Designing a minibinder against a Ruminococcus protein

The target is the large polyvalent protein-associated domain-containing protein from Ruminococcus, or possibly one domain of it.

Target sequence: MRDYVIYDMYTDDRMFRYEVYKHPNGMYEVCVQSREAEDFAVNEQYLYCDIPEEVTHFTDTLERAIEIGDCKLYCLIGEYLARCS

Starting binder: GHILRLKDLIDMYFEPLMTVARNAANDYVDKSKKAEVARFGVNVYLQYIFNKHPGVPEKDAQEFIDIVMKEVEKIINA

Predicted complex (target, then binder):
Amino acid sequence: MRDYVIYDMYTDDRMFRYEVYKHPNGMYEVCVQSREAEDFAVNEQYLYCDIPEEVTHFTDTLERAIEIGDCKLYCLIGEYLARCS
Amino acid sequence: GHILRLKDLIDMYFEPLMTVARNAANDYVDKSKKAEVARFGVNVYLQYIFNKHPGVPEKDAQEFIDIVMKEVEKIINA
Repeated sequence: MRDYVIYDMYTDDRMFRYEVYKHPNGMYEVCVQSREAEDFAVNEQYLYCDIPEEVTHFTDTLERAIEIGDCKLYCLIGEYLARCS
Repeated sequence: GHILRLKDLIDMYFEPLMTVARNAANDYVDKSKKAEVARFGVNVYLQYIFNKHPGVPEKDAQEFIDIVMKEVEKIINA
């Protein structure tokens, strides 16, 4: 079970984000999420869900976790833009 | 939803678990922790699977874990 989010990052359009969790044994987990459909923006806040078929990532340092999350958001932005073009 | 059995677990989750393992085996920073990161990541993901599917018979779950961890060890030692 995840303890708490210790770091997060959003894309500029807030379509995607990742969260980094620290586990009790000192390992880090990176979870990548997408914004729910735009009709779910309630109280000026968007809801985020795990992306289907995306696995979570694990590493031994926070710095590596952030690198993984950043790389993952970059890849997702590319895939999203390709679909919309 | 129905109750997942061993074949269902393999069909749905084996390749995702191998992806977790391969990623973790390449995402470590400390080289001495390669095995620890990979085993931890796969075990956490297995917990997520079983929490999502609480009705899996214990025998099927254990057999799936054994199959997965055998392949994880190959990935670690590759």

All structures and binding effects here are model predictions, so experiments might show something different.

Trial 1. Do proline in place of the binder's Val37 and lysine in place of Val44 damage binding? Prediction: they do, severely, compared with the starting design, our initial reference. Both helix 2 valines rest against the target's Phe58, with Val37 also reaching Met27 and Thr59, and Val44 reaching His23. The variant has no reliable bound structure. Proline may disrupt the helix, and lysine may bury a charge.

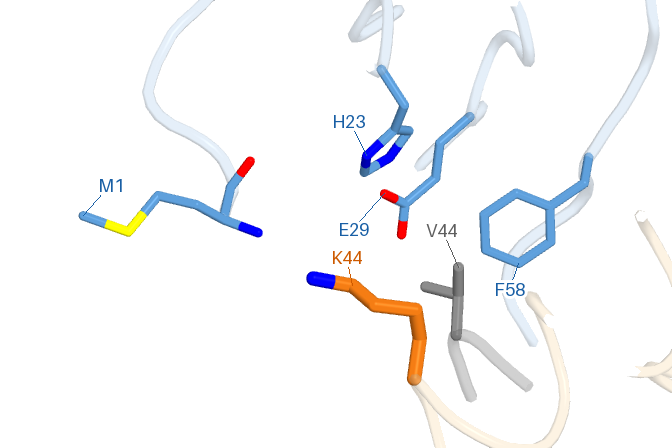
Lysine in place of Val44 near target Met1, His23, Glu29 and Phe58, with the old side chain gray, the new one orange and target residues blue. Here and below, any dashes link polar atoms that lie close in one sampled model; the discussion ignores those that don't recur across predictions.

Trial 2. With alanine in place of Tyr28 and glutamate in place of Lys52, is binding better or worse than the reference's? Prediction: better, and this variant becomes the reference. Loop position 28 only grazes the target's Thr59 and Asp60 either way, and position 52 in helix 2 makes no lasting contact. Binder Asn23 loses its packing on target His57, and binder Asp30 now lies near the like charge of Asp60. These contacts do not explain the gain.

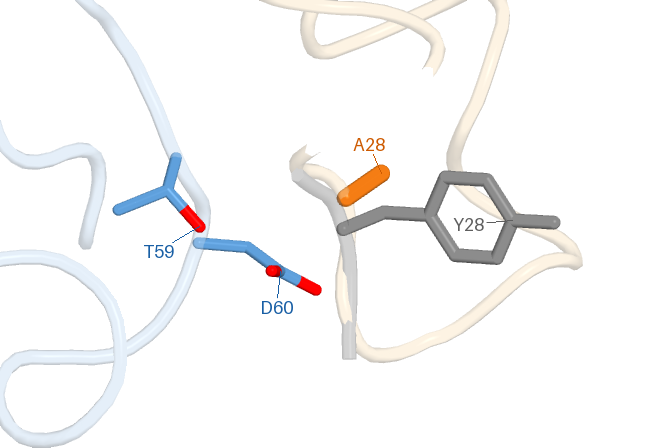
Alanine in place of Tyr28, with target Thr59 and Asp60.

Trial 3. If the reference acquires tyrosine in place of Val29 and glutamine in place of Tyr48, which way does binding move? Prediction: probably nowhere, so the reference stays. In the loop, tyrosine keeps valine's backbone hydrogen bond to the target's Asp60 and its packing against Thr61 and Arg64. In helix 2, Gln48 retains the hydrogen bond to target Glu29 but gives up the ring's packing on Arg2 and Glu29. Gains and losses elsewhere may balance.

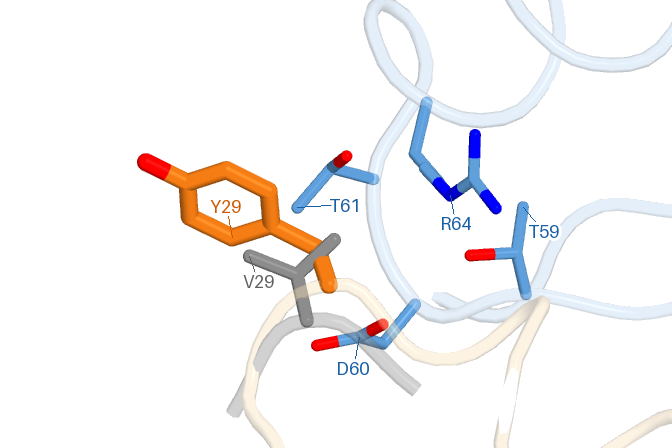
Tyrosine in place of Val29, with target Thr59, Asp60, Thr61 and Arg64.

Trial 4. If we introduce lysine in place of both Val29 and Tyr48, does binding go down? Prediction: yes, it drops. Lys29 keeps the backbone bond but no longer packs on the target's Arg64, perhaps because both are positive. Lys48 trades tyrosine's packing and hydrogen bond for a salt bridge with target Glu29, apparently too little compensation.

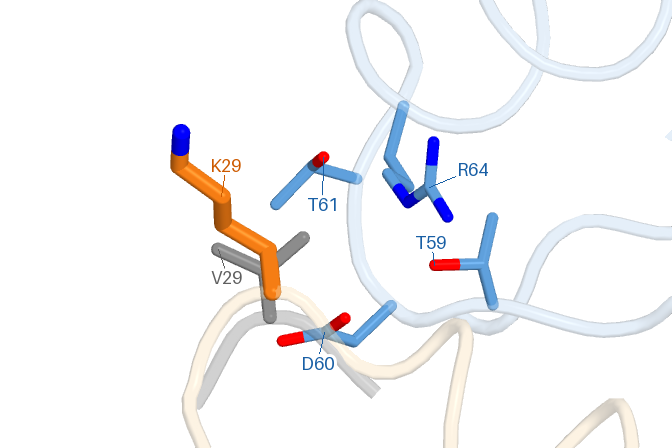
Lysine in place of Val29, with target Thr59, Asp60, Thr61 and Arg64.

Trial 5. Are valine in place of Asp27, serine in place of Asp30 and tyrosine in place of Phe40 together positive, negative or null for affinity? Prediction: strongly negative. At position 27 in helix 1, valine forfeits a salt bridge to the target's Arg64 and a backbone hydrogen bond to Thr59. In the loop, Ser30 loses the backbone bond to target Asp60. These losses plausibly outweigh Tyr40's new hydrogen bond to target His23.

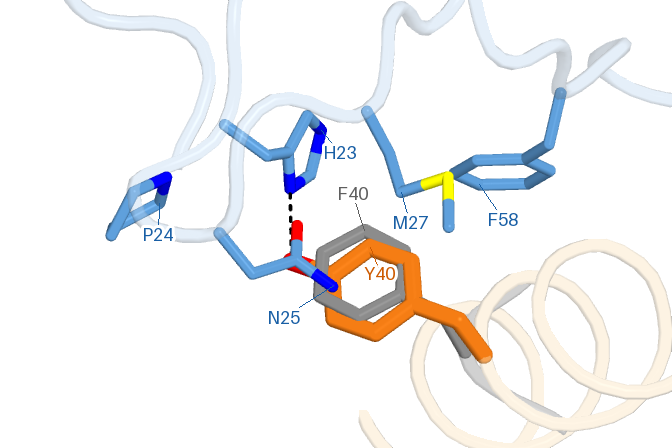
Tyrosine in place of Phe40, with target His23, Asn25, Met27 and Phe58.

Trial 6. Do alanine in place of Asn23, arginine in place of Asp27 and phenylalanine in place of Val29 weaken or strengthen the association? Prediction: they weaken it greatly. No dependable complex emerges. Asn23 in helix 1 only brushes the target in the reference, so a likelier culprit is Arg27, which puts a positive charge where aspartate pairs with the target's Arg64.

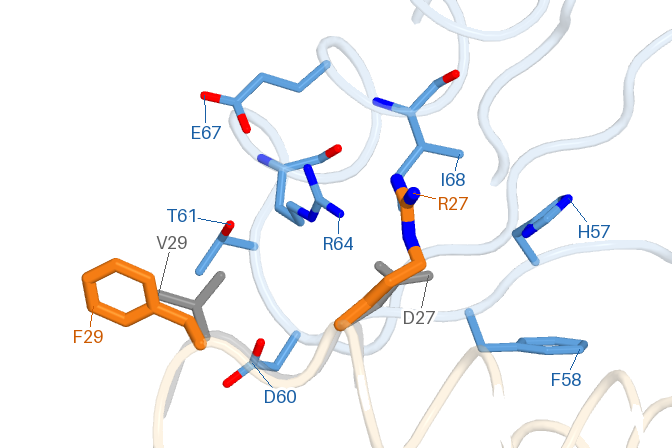
Arginine and phenylalanine in place of Asp27 and Val29, overlaid on the reference pose near target Asp60, Arg64 and Ile68.

Trial 7. Do serine in place of Ala28 and isoleucine in place of Val29 harm binding? Prediction: they do, badly. Position 28 remains marginal, but Ile29 merely skims the target's Asp60, losing the backbone bond and the packing on Thr61 and Arg64. Since tyrosine keeps those contacts in trial 3, size alone seems an unlikely cause; the loop may have shifted.

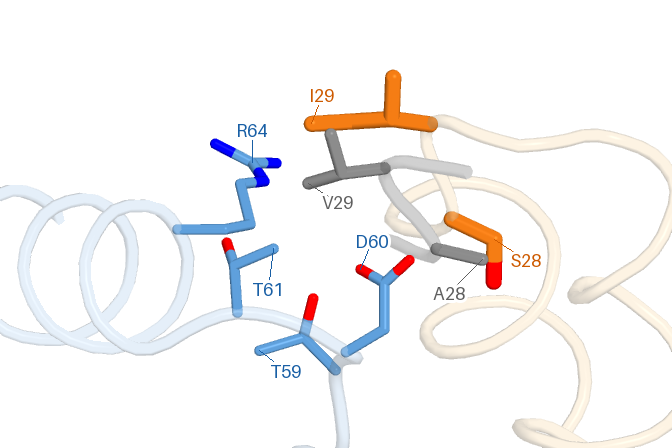
Serine and isoleucine in place of Ala28 and Val29, with target Asp60, Thr61 and Arg64.

Trial 8. Is binding better or worse with isoleucine in place of Val29 and glutamate in place of Gly41? Prediction: far worse. The variant cannot be placed confidently on the target. Gly41 in helix 2 lies just within reach of the target's Phe58, where a charged side chain may not fit. Isoleucine is again suspect, though it is never tested alone.

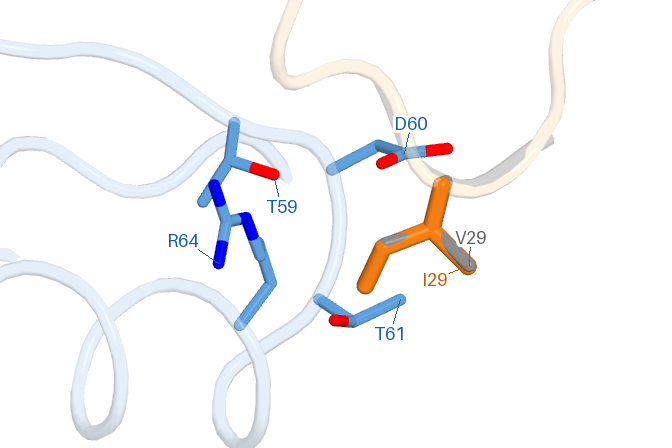
Isoleucine in place of Val29, overlaid on the reference pose near target Asp60, Thr61 and Arg64.

Trial 9. Where does binding move with isoleucine in place of Pro16, glutamate in place of Lys33 and phenylalanine in place of Tyr45? Prediction: steeply downward. In the reference, Pro16 in helix 1 brushes the target's Val55, Lys33 in the loop brushes Asp60, and Tyr45 in helix 2 leans on Thr56. Glu33 might repel Asp60, but with no credible bound structure the cause stays open.

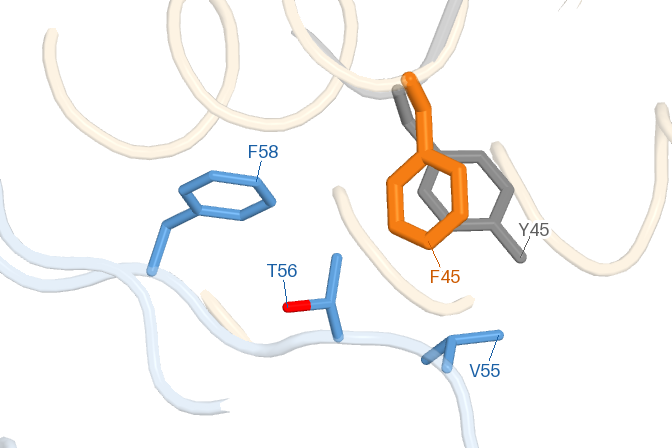
Phenylalanine in place of Tyr45, overlaid on the reference pose near target Val55, Thr56 and Phe58.

Trial 10. Does binding fall with aspartate in place of Pro16, threonine in place of Leu17 and glutamate in place of Met69? Prediction: no, it rises, and this variant becomes the reference. Asp16 packs against the target's Val55, which proline hardly reaches, and binder Asn23 regains target His57. Positions 17 in helix 1 and 69 in helix 3 make no steady target contact, before or after. Helix 1 may sit better, but no single mutation can take the credit.

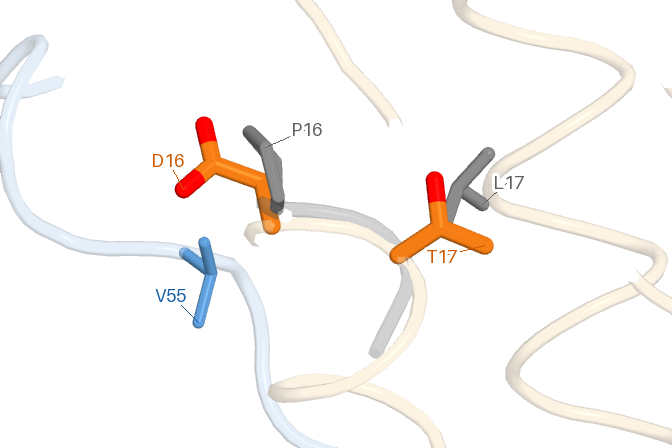
Aspartate and threonine in place of Pro16 and Leu17, with target Val55.

Trial 11. How do leucine in place of Asp30 and asparagine in place of Tyr48 rate for affinity? Prediction: heavily negative. Leu30 keeps the backbone bond to the target's Asp60 and removes the like-charge pairing. Asn48, however, scarcely reaches target Glu29, losing both hydrogen bond and packing. It may be too short for the bond that glutamine preserves.

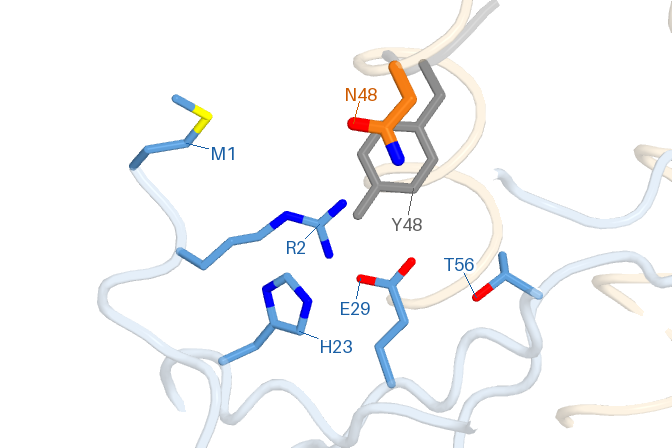
Asparagine in place of Tyr48, with target Arg2 and Glu29.

Trial 12. Do leucine in place of Asp16 and isoleucine in place of Phe40 loosen or tighten the association? Prediction: they loosen it. Leu16 still packs on the target's Val55. In helix 2, Ile40 touches target Asn25 and Met27 but loses His23 and Phe58, suggesting that a flat aromatic ring spans this patch better.

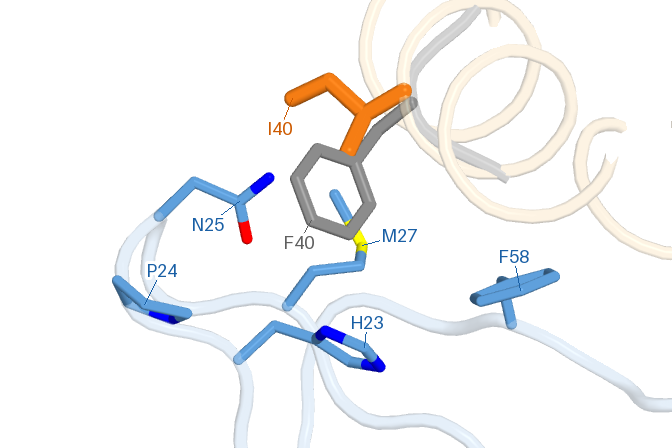
Isoleucine in place of Phe40, with target His23, Asn25, Met27 and Phe58.

Trial 13. Does binding suffer with arginine in place of Glu36, phenylalanine in place of Val44 and leucine in place of Tyr48? Prediction: it does, greatly. No trustworthy arrangement remains after these three helix 2 mutations. Glu36 normally packs on the target's Met27. Phe44 may crowd target His23 and Phe58, and leucine's side chain cannot hydrogen-bond to Glu29.

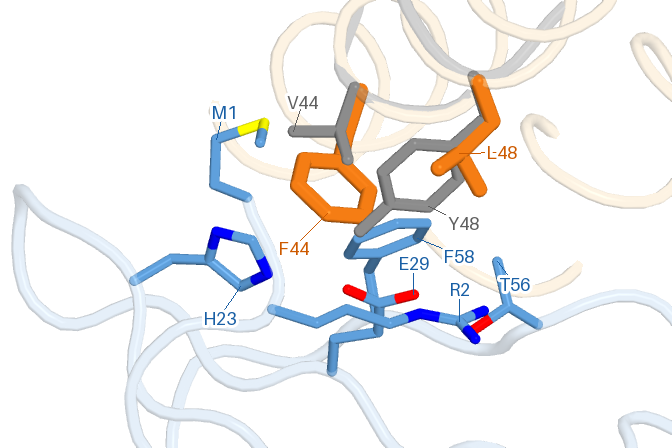
Phenylalanine and leucine in place of Val44 and Tyr48, overlaid on the reference pose near target Arg2, His23, Glu29 and Phe58.

Trial 14. Does a variant with glutamine in place of Asn23 and arginine in place of Tyr48 bind better or worse? Prediction: worse. Gln23 adds hydrogen bonds to the target's His57 and the backbone of Thr56. Arg48 forms a salt bridge with target Glu29, but loses tyrosine's packing and approaches the positive Arg2, which may outweigh those additions.

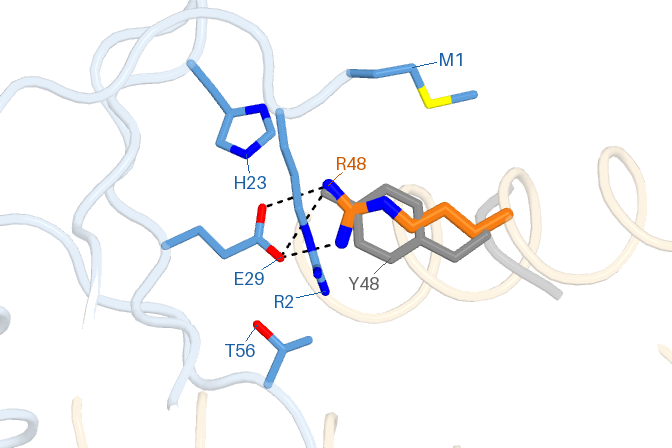
Arginine in place of Tyr48, with target Arg2 and Glu29.

Trial 15. Which direction does binding take with arginine in place of Ala24, tyrosine in place of Val29 and glutamate in place of Asp30? Prediction: sharply downward. The variant finds no convincing position on the target. Tyr29 is tolerated in trial 3, so suspicion falls on the others. Ala24 in helix 1 grazes the target's Phe58, perhaps leaving no room for arginine, and Glu30 could worsen repulsion from target Asp60.

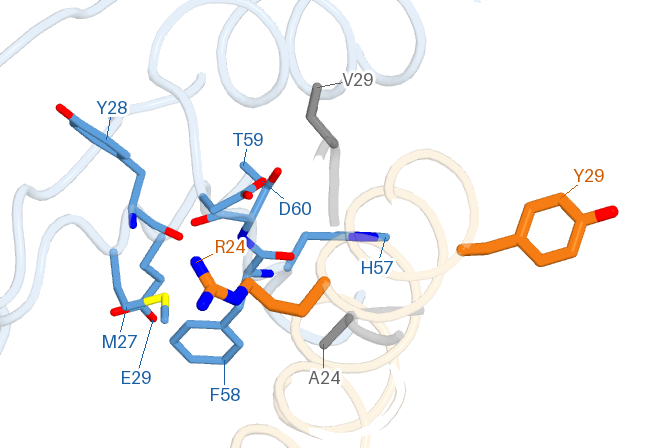
Arginine and tyrosine in place of Ala24 and Val29, overlaid on the reference pose near target Phe58, Thr59 and Asp60.

Trial 16. Does binding decline with aspartate in place of Val20 and glutamate in place of Asp27? Prediction: yes, by a wide margin. In helix 1, Asp20 loses the target's Val55 and sets a charge against Phe58. Glu27 keeps target Thr59 and Ile68 and gains a hydrogen bond to His57, but loses the Arg64 salt bridge. Either mutation could be responsible.

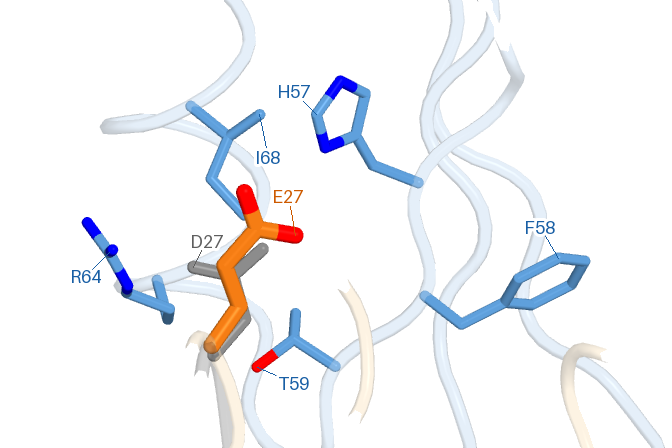
Glutamate in place of Asp27, with target His57, Thr59, Arg64 and Ile68.

The best design overall comes from trial 10 and carries Asp16, Thr17, Ala28, Glu52 and Glu69. It is predicted to bind far better than the starting design, with a confidently modelled interface.

Final binder: GHILRLKDLIDMYFEDTMTVARNAANDAVDKSKKAEVARFGVNVYLQYIFNEHPGVPEKDAQEFIDIVEKEVEKIINA

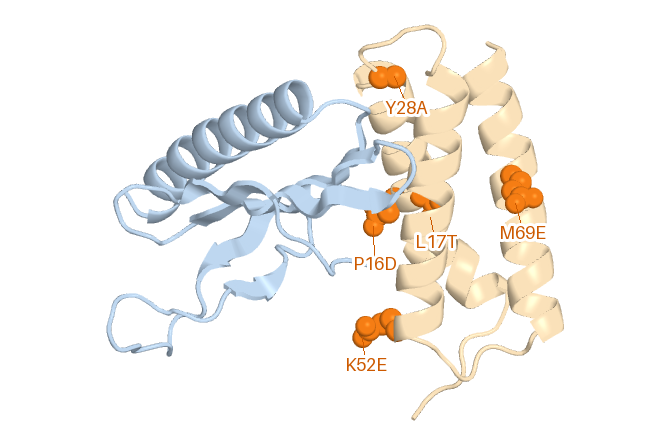
The final complex, with the target pale blue, the binder pale orange and side chains that differ from the start as orange spheres.

What does this target want? With every trial combining mutations, the lessons are inferences. The predictions favor compact nonpolar side chains at binder positions 20, 37 and 44 around the target's Phe58, and phenylalanine at 40 across target His23, Met27 and Phe58. They favor aspartate at 27 to pair with target Arg64, a loop whose positions 29 and 30 make backbone bonds to target Asp60, and tyrosine at 48, or possibly glutamine, to hydrogen-bond with target Glu29. Binder Asp16 and Thr19 add packing on target Val55.

The predictions argue against new charges or bulk beside the target's Phe58, proline at binder position 37, isoleucine at 29, and positive side chains at 27, 29 or 48, even where they form a salt bridge.